# Single-residue changes in a minibinder against a Moorena lectin

The target was a lectin from Moorena.

Target sequence: MLNKEKTTSNSEFSLVDEEQLFTELTSEEAAVIEGGLTLKLYSIKALNANADWGRFNRDDTYIRVNGRTVWGVHKMKTGQTRHINKFVDFNNSANIQLFDRDLGTDDFMGGFTVRKPTGRKLRGFAWGSGSTYALIYEVV

Starting minibinder: SEARFEAMERQFKEMMKRLRELGLVDENSGIPMIFDADPSDEEIDRFMERMTRRAERMIEEHKRRNQ

A model of the two together, with the target as the first chain:
Amino acid sequence: MLNKEKTTSNSEFSLVDEEQLFTELTSEEAAVIEGGLTLKLYSIKALNANADWGRFNRDDTYIRVNGRTVWGVHKMKTGQTRHINKFVDFNNSANIQLFDRDLGTDDFMGGFTVRKPTGRKLRGFAWGSGSTYALIYEVV
Amino acid sequence: SEARFEAMERQFKEMMKRLRELGLVDENSGIPMIFDADPSDEEIDRFMERMTRRAERMIEEHKRRNQ
């Protein structure tokens, strides 16, 4: 009996593959039109800040949503959690971006996009420029 | 549990570092997660299992391309 389909190994179409659930839903559900959504940013944790060596291993972290700074610059050290408590209205999608304020050019530290109500508080991860952050957020 | 969650954060950070070193993830990116802000240990374990499986598939595909 053949399961065959030489494309079986390429068939990531699995009802139990939950990684598709969170990545594909954000992309395939981009057509859901629910104007008046609110992104609630609750807290942020530096899993590591400025991953390189140094005794003052820290970032001066700020957050933009859809290109607008919604949480100003805060010092973040590895292991530290800070409350955000900022709510941002959006129509189609909210692109969340984290930045490190430097003396020269600010460093982008990653982010992600959300498009639909989450039903509960979730944790998301962002990384870049040697740093890794976790965000607690909700979309209503 | 707090201890299990902190262990998961360490494992996730190490996994992402490994994937970045191999060039398998974007240097600046992120993942919107789907579990509670205060997840049960079972949710934590399922999340790490899924992410580990995904990372393993990415590494396997990388090896195939580099034959």

All structures and binding outcomes described here were predicted by computation, and none was measured in an assay.

## 1. E9K

The E9K change in the binder's first helix was predicted to impair binding and was dropped. Glu9 had formed a salt bridge with target Lys45 and rested against target Leu47. The mutant could not be placed reliably, but lysine presumably replaced attraction to Lys45 with repulsion.

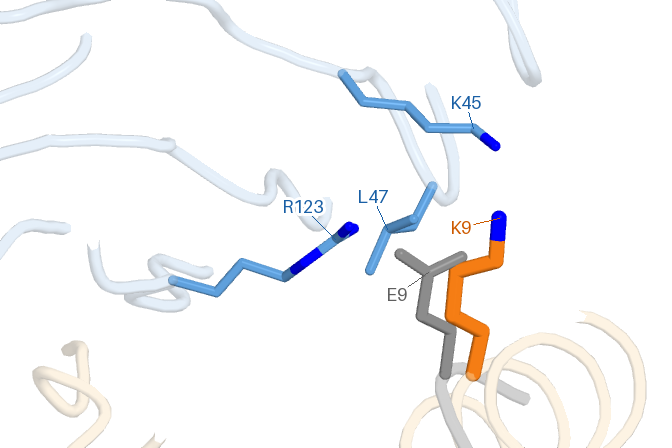
E9K is shown with target Lys45, Leu47 and Arg123, with the old side chain gray, the new one orange and target residues blue. Each close-up shows one of several predicted models, with close polar atoms joined by dashes; a bond that most other predictions lack is treated as absent in the text.

## 2. N28Y

The calculation disfavored the loop change N28Y, so Asn28 stayed. It had touched target Phe108 and Gly128 and hydrogen-bonded to the backbone of target Ser129. The mutant's arrangement was uncertain, though a bulky ring may be unable to reproduce the small amide's close polar fit.

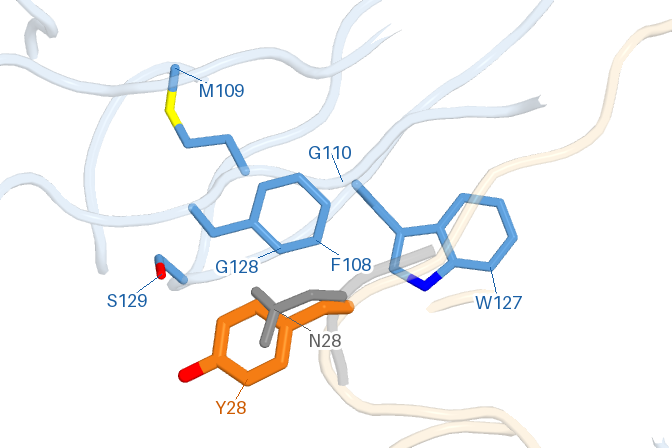
N28Y is shown with target Phe108, Trp127, Gly128 and Ser129.

## 3. F5L

F5L, in the first helix, was predicted to improve binding, and this mutant became the parent. Both side chains lay against target Arg123, and the binder shifted. The smaller leucine may have allowed better seating, although the contacts alone did not explain the gain.

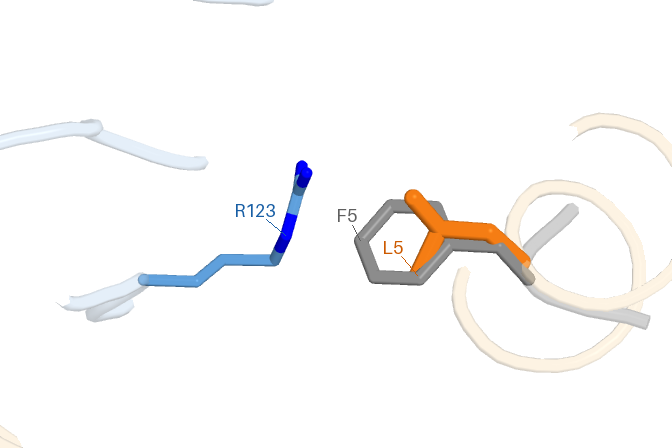
F5L is shown with target Arg123.

## 4. F12N

F12N was strongly disfavored by the calculation and was discarded. From the first helix, Phe12 had leaned on target Phe125. No dependable structure emerged for the mutant, but a short, polar asparagine would probably cover that hydrophobic ring poorly.

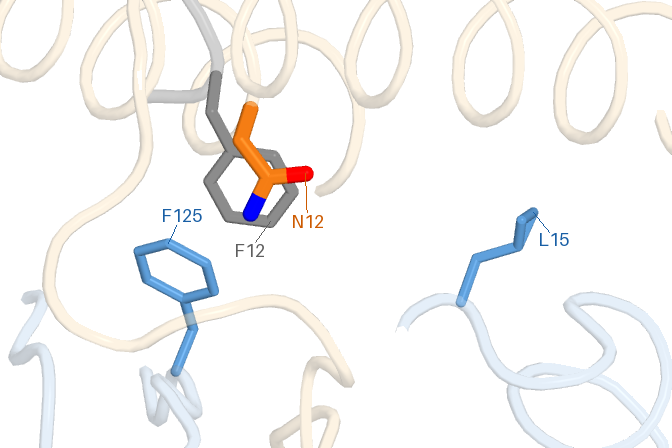
F12N is shown with target Leu15 and Phe125.

## 5. I34L

I34L left predicted binding essentially unchanged, and the parent was retained. In the binder's second strand, Ile34 had made a backbone hydrogen bond with target Arg123 and touched both it and target Phe125. Leucine kept no persistent contact, so the contacts did not account for the neutral result.

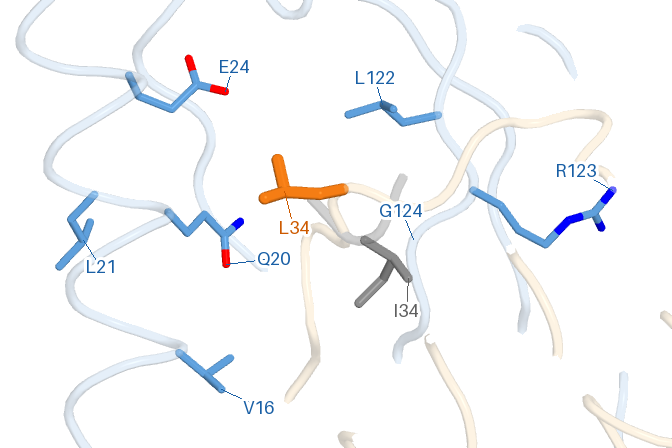
I34L is shown with target residues including Leu122, Arg123 and Gly124.

## 6. R50K

The calculation was indifferent to R50K, which was not adopted. Although the binder moved, neither basic side chain engaged the target consistently from this site in the second helix.

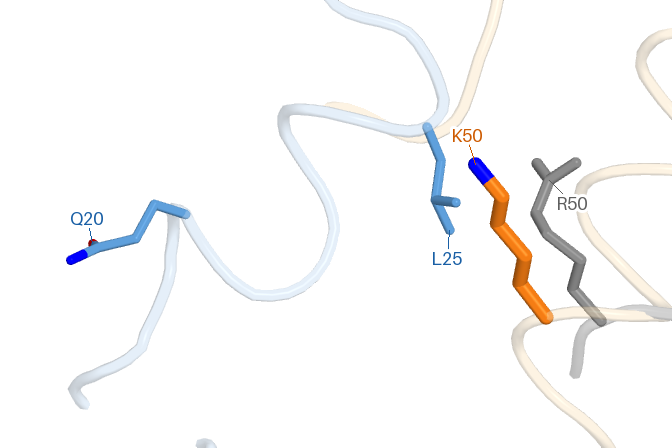
R50K is shown with target Gln20 and Leu25.

## 7. D26P

The loop change D26P was favored by the calculation and joined F5L in the parent. Proline preserved Asp26's backbone hydrogen bond to target Trp127, while the binder shifted and its Lys13 lost a hydrogen bond to the backbone of target Leu47. Because proline restricts backbone rotation, it may have steadied the loop in a suitable shape.

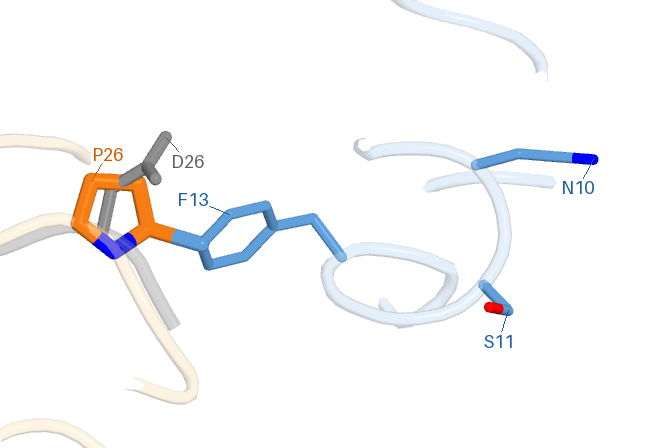
D26P is shown with target Asn10, Ser11 and Phe13.

## 8. S29L

S29L was predicted to impair binding and was set aside. In the binder's first strand, Ser29 had formed backbone hydrogen bonds with target Gly111 and Trp127. Leucine kept the bond and packing with Trp127 but lost the bond to Gly111, suggesting that its bulk disturbed strand pairing. Binder Lys13 regained its bond to target Leu47, evidently without compensating.

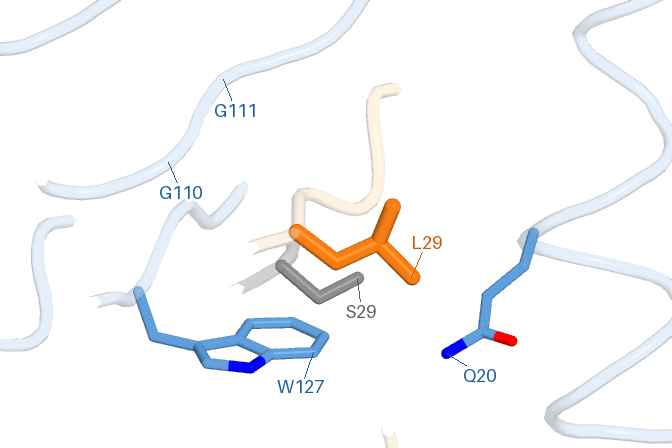
S29L is shown with target Gln20, Gly110, Gly111 and Trp127.

## 9. E9A

The calculation strongly disfavored E9A, and the parent stood. In this parent, Glu9 formed salt bridges with target Lys45 and Arg123 and touched target Leu47 and Phe125. Alanine kept only the Leu47 contact.

As the binder shifted, its Phe12 moved from target Phe125 to Trp127, and its Pro26 lost the bond to Trp127. A new salt bridge from binder Glu2 to target Lys45 did not rescue the mutant. Together with E9K, this suggested a need for negative charge at position 9.

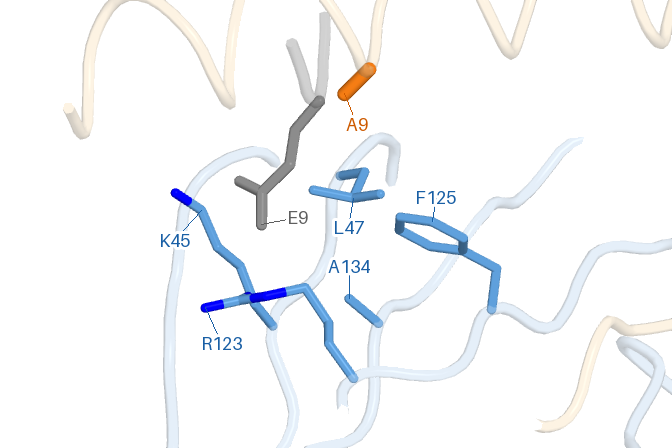
E9A is shown with target Lys45, Leu47, Arg123, Phe125 and Ala134.

## 10. E27Q

E27Q made little difference to predicted binding and was not kept. Both loop residues only grazed target Trp127, Gly128 and Ser129, so the charge probably contributed little.

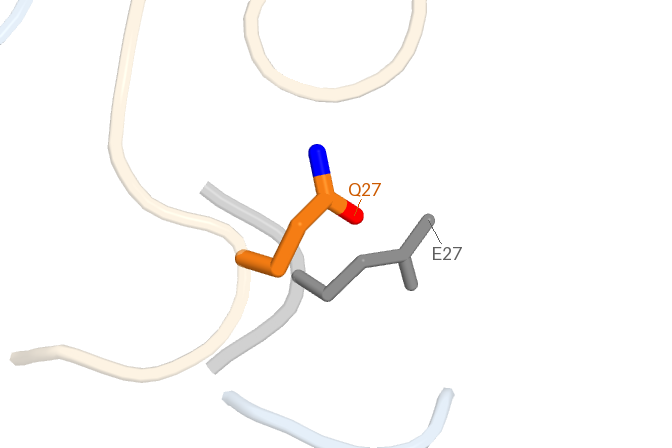
E27Q is shown with no target residue near enough to draw.

## 11. K13V

K13V was predicted to improve binding greatly and entered the parent alongside F5L and D26P. Lys13, in the first helix, had lain against target Leu47 and Asn48. Valine kept both contacts and added target Thr132. In the shifted complex, binder Phe12 also reached Thr132, while binder Glu9 left target Phe125. A compact, branched hydrophobic group probably fitted this patch better than a long, charged one.

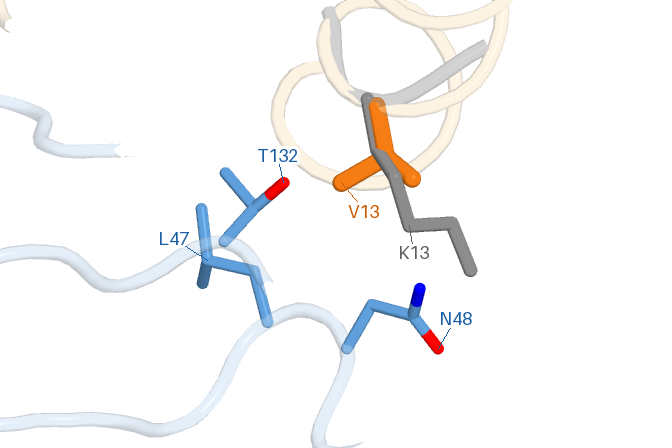
K13V is shown with target Leu47, Asn48 and Thr132, with the old binder superimposed on the new pose.

## 12. M16L

The calculation neither favored nor disfavored M16L, and Met16 remained. Either side chain reached from the first helix to target Trp127, whose broad ring apparently accepted both hydrophobic shapes.

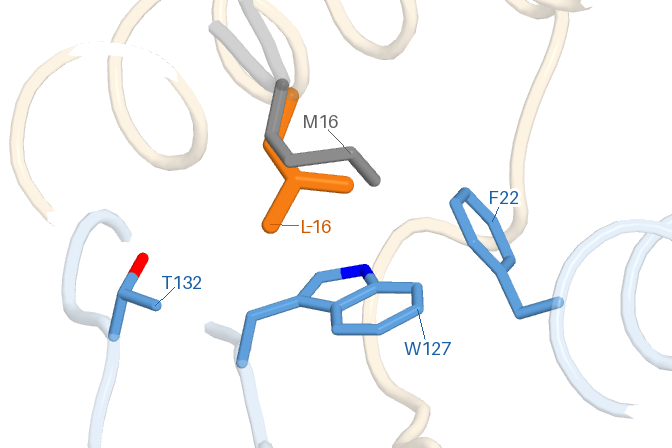
M16L is shown with target Phe22, Trp127 and Thr132.

## 13. F12I

F12I was predicted to impair binding and was rejected. Phe12 had contacted target Phe125 and Thr132, whereas isoleucine merely brushed Phe125, although binder Val25 gained contact with target Trp127. Read alongside F12N, this implied that the site needed the size and flat face of a ring as well as hydrophobicity.

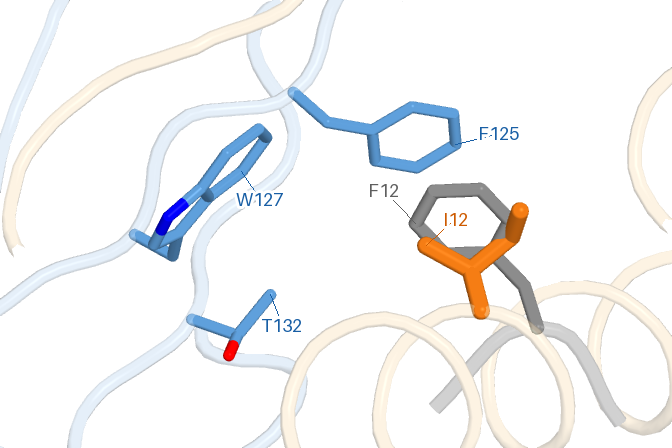
F12I is shown with target Phe125, Trp127 and Thr132.

## 14. R50K

Repeated on the newer parent, R50K was again neutral in the calculation and was left out. Neither residue held a lasting target contact. The binder shifted and its Phe12 met target Trp127, with no evident benefit.

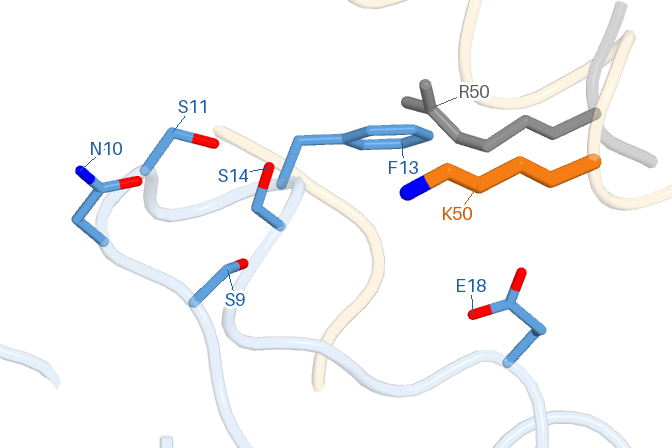
R50K is shown with target Ser9, Asn10, Ser11, Phe13, Ser14 and Glu18.

## 15. E27H

With E27H, predicted binding stayed level, so the parent was kept. Like glutamate and glutamine, histidine only skimmed target Trp127, Gly128 and Ser129, consistent with a tolerant position at the rim.

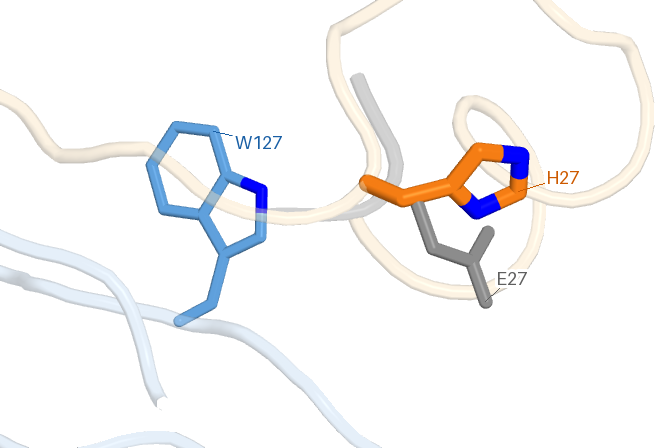
E27H is shown with target Trp127.

## 16. L5M

L5M had no appreciable effect on computed binding, and Leu5 stayed. Methionine maintained the contact with target Arg123, suggesting that either aliphatic side chain served where phenylalanine had done less well.

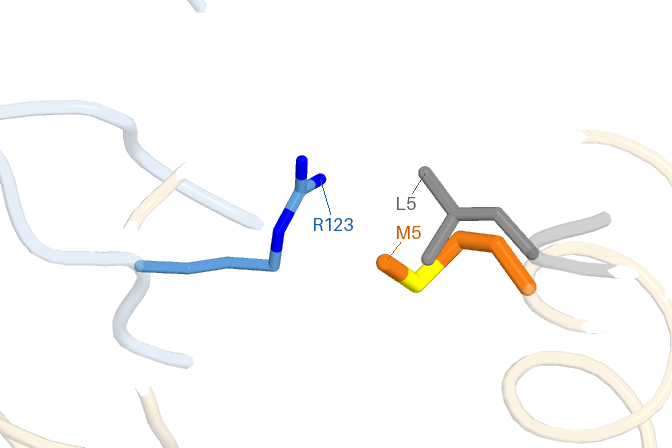
L5M is shown with target Arg123.

## 17. R54Q

The R54Q mutant was predicted to bind about as well as the parent and was not carried forward. Neither residue at this second-helix site contacted the target persistently. Binder Phe12 again gained contact with target Trp127 without apparent advantage.

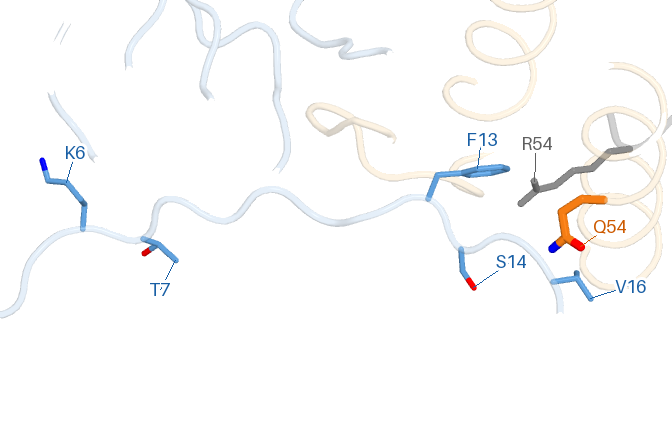
R54Q is shown with target Lys6, Thr7, Phe13, Ser14 and Val16.

## 18. R50L

The calculation showed no real preference between R50L and the parent, which was retained. Unlike arginine, leucine settled against target Leu21 as the binder shifted, but this hydrophobic contact seemingly added little.

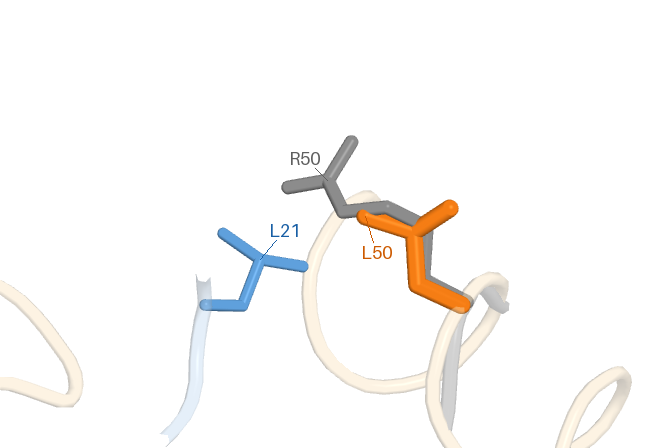
R50L is shown with target Leu21, with the old binder superimposed on the new pose.

## The final design and the target's preferences

The best design combined F5L, D26P and K13V. It was predicted to bind far better than the start, with a confidently modelled interface.

Final sequence: SEARLEAMERQFVEMMKRLRELGLVPENSGIPMIFDADPSDEEIDRFMERMTRRAERMIEEHKRRNQ

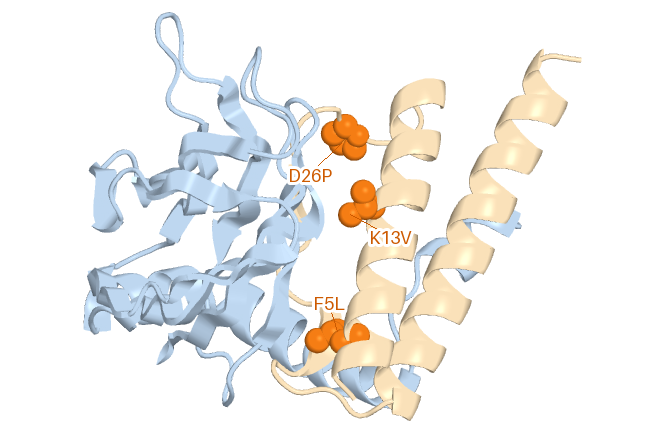
The final complex is shown with the target pale blue, the binder pale orange and the side chains changed from the start as orange spheres.

Along the binder's first helix, the predictions favored an acid at position 9 to pair with target Lys45 and Arg123, and an aromatic ring at 12 against target Phe125 and Thr132. They preferred compact valine at 13, beside target Leu47, Asn48 and Thr132. Leucine or methionine served at both 5 and 16, facing target Arg123 and Trp127 respectively.

Beyond that helix, they favored proline at 26, asparagine at 28 and a small residue, serine, at 29. Backbone hydrogen bonds tied binder residues 29–31 to target Gly111, Phe125 and Trp127, and binder Ile34, Phe35 and Ala37 to target Lys121 and Arg123.

The calculations argued against removing or reversing the charge at 9, replacing the ring at 12, or adding bulk at 28 or 29. The changes tried at binder positions 27, 34, 50 and 54 were tolerated but offered no predicted gain.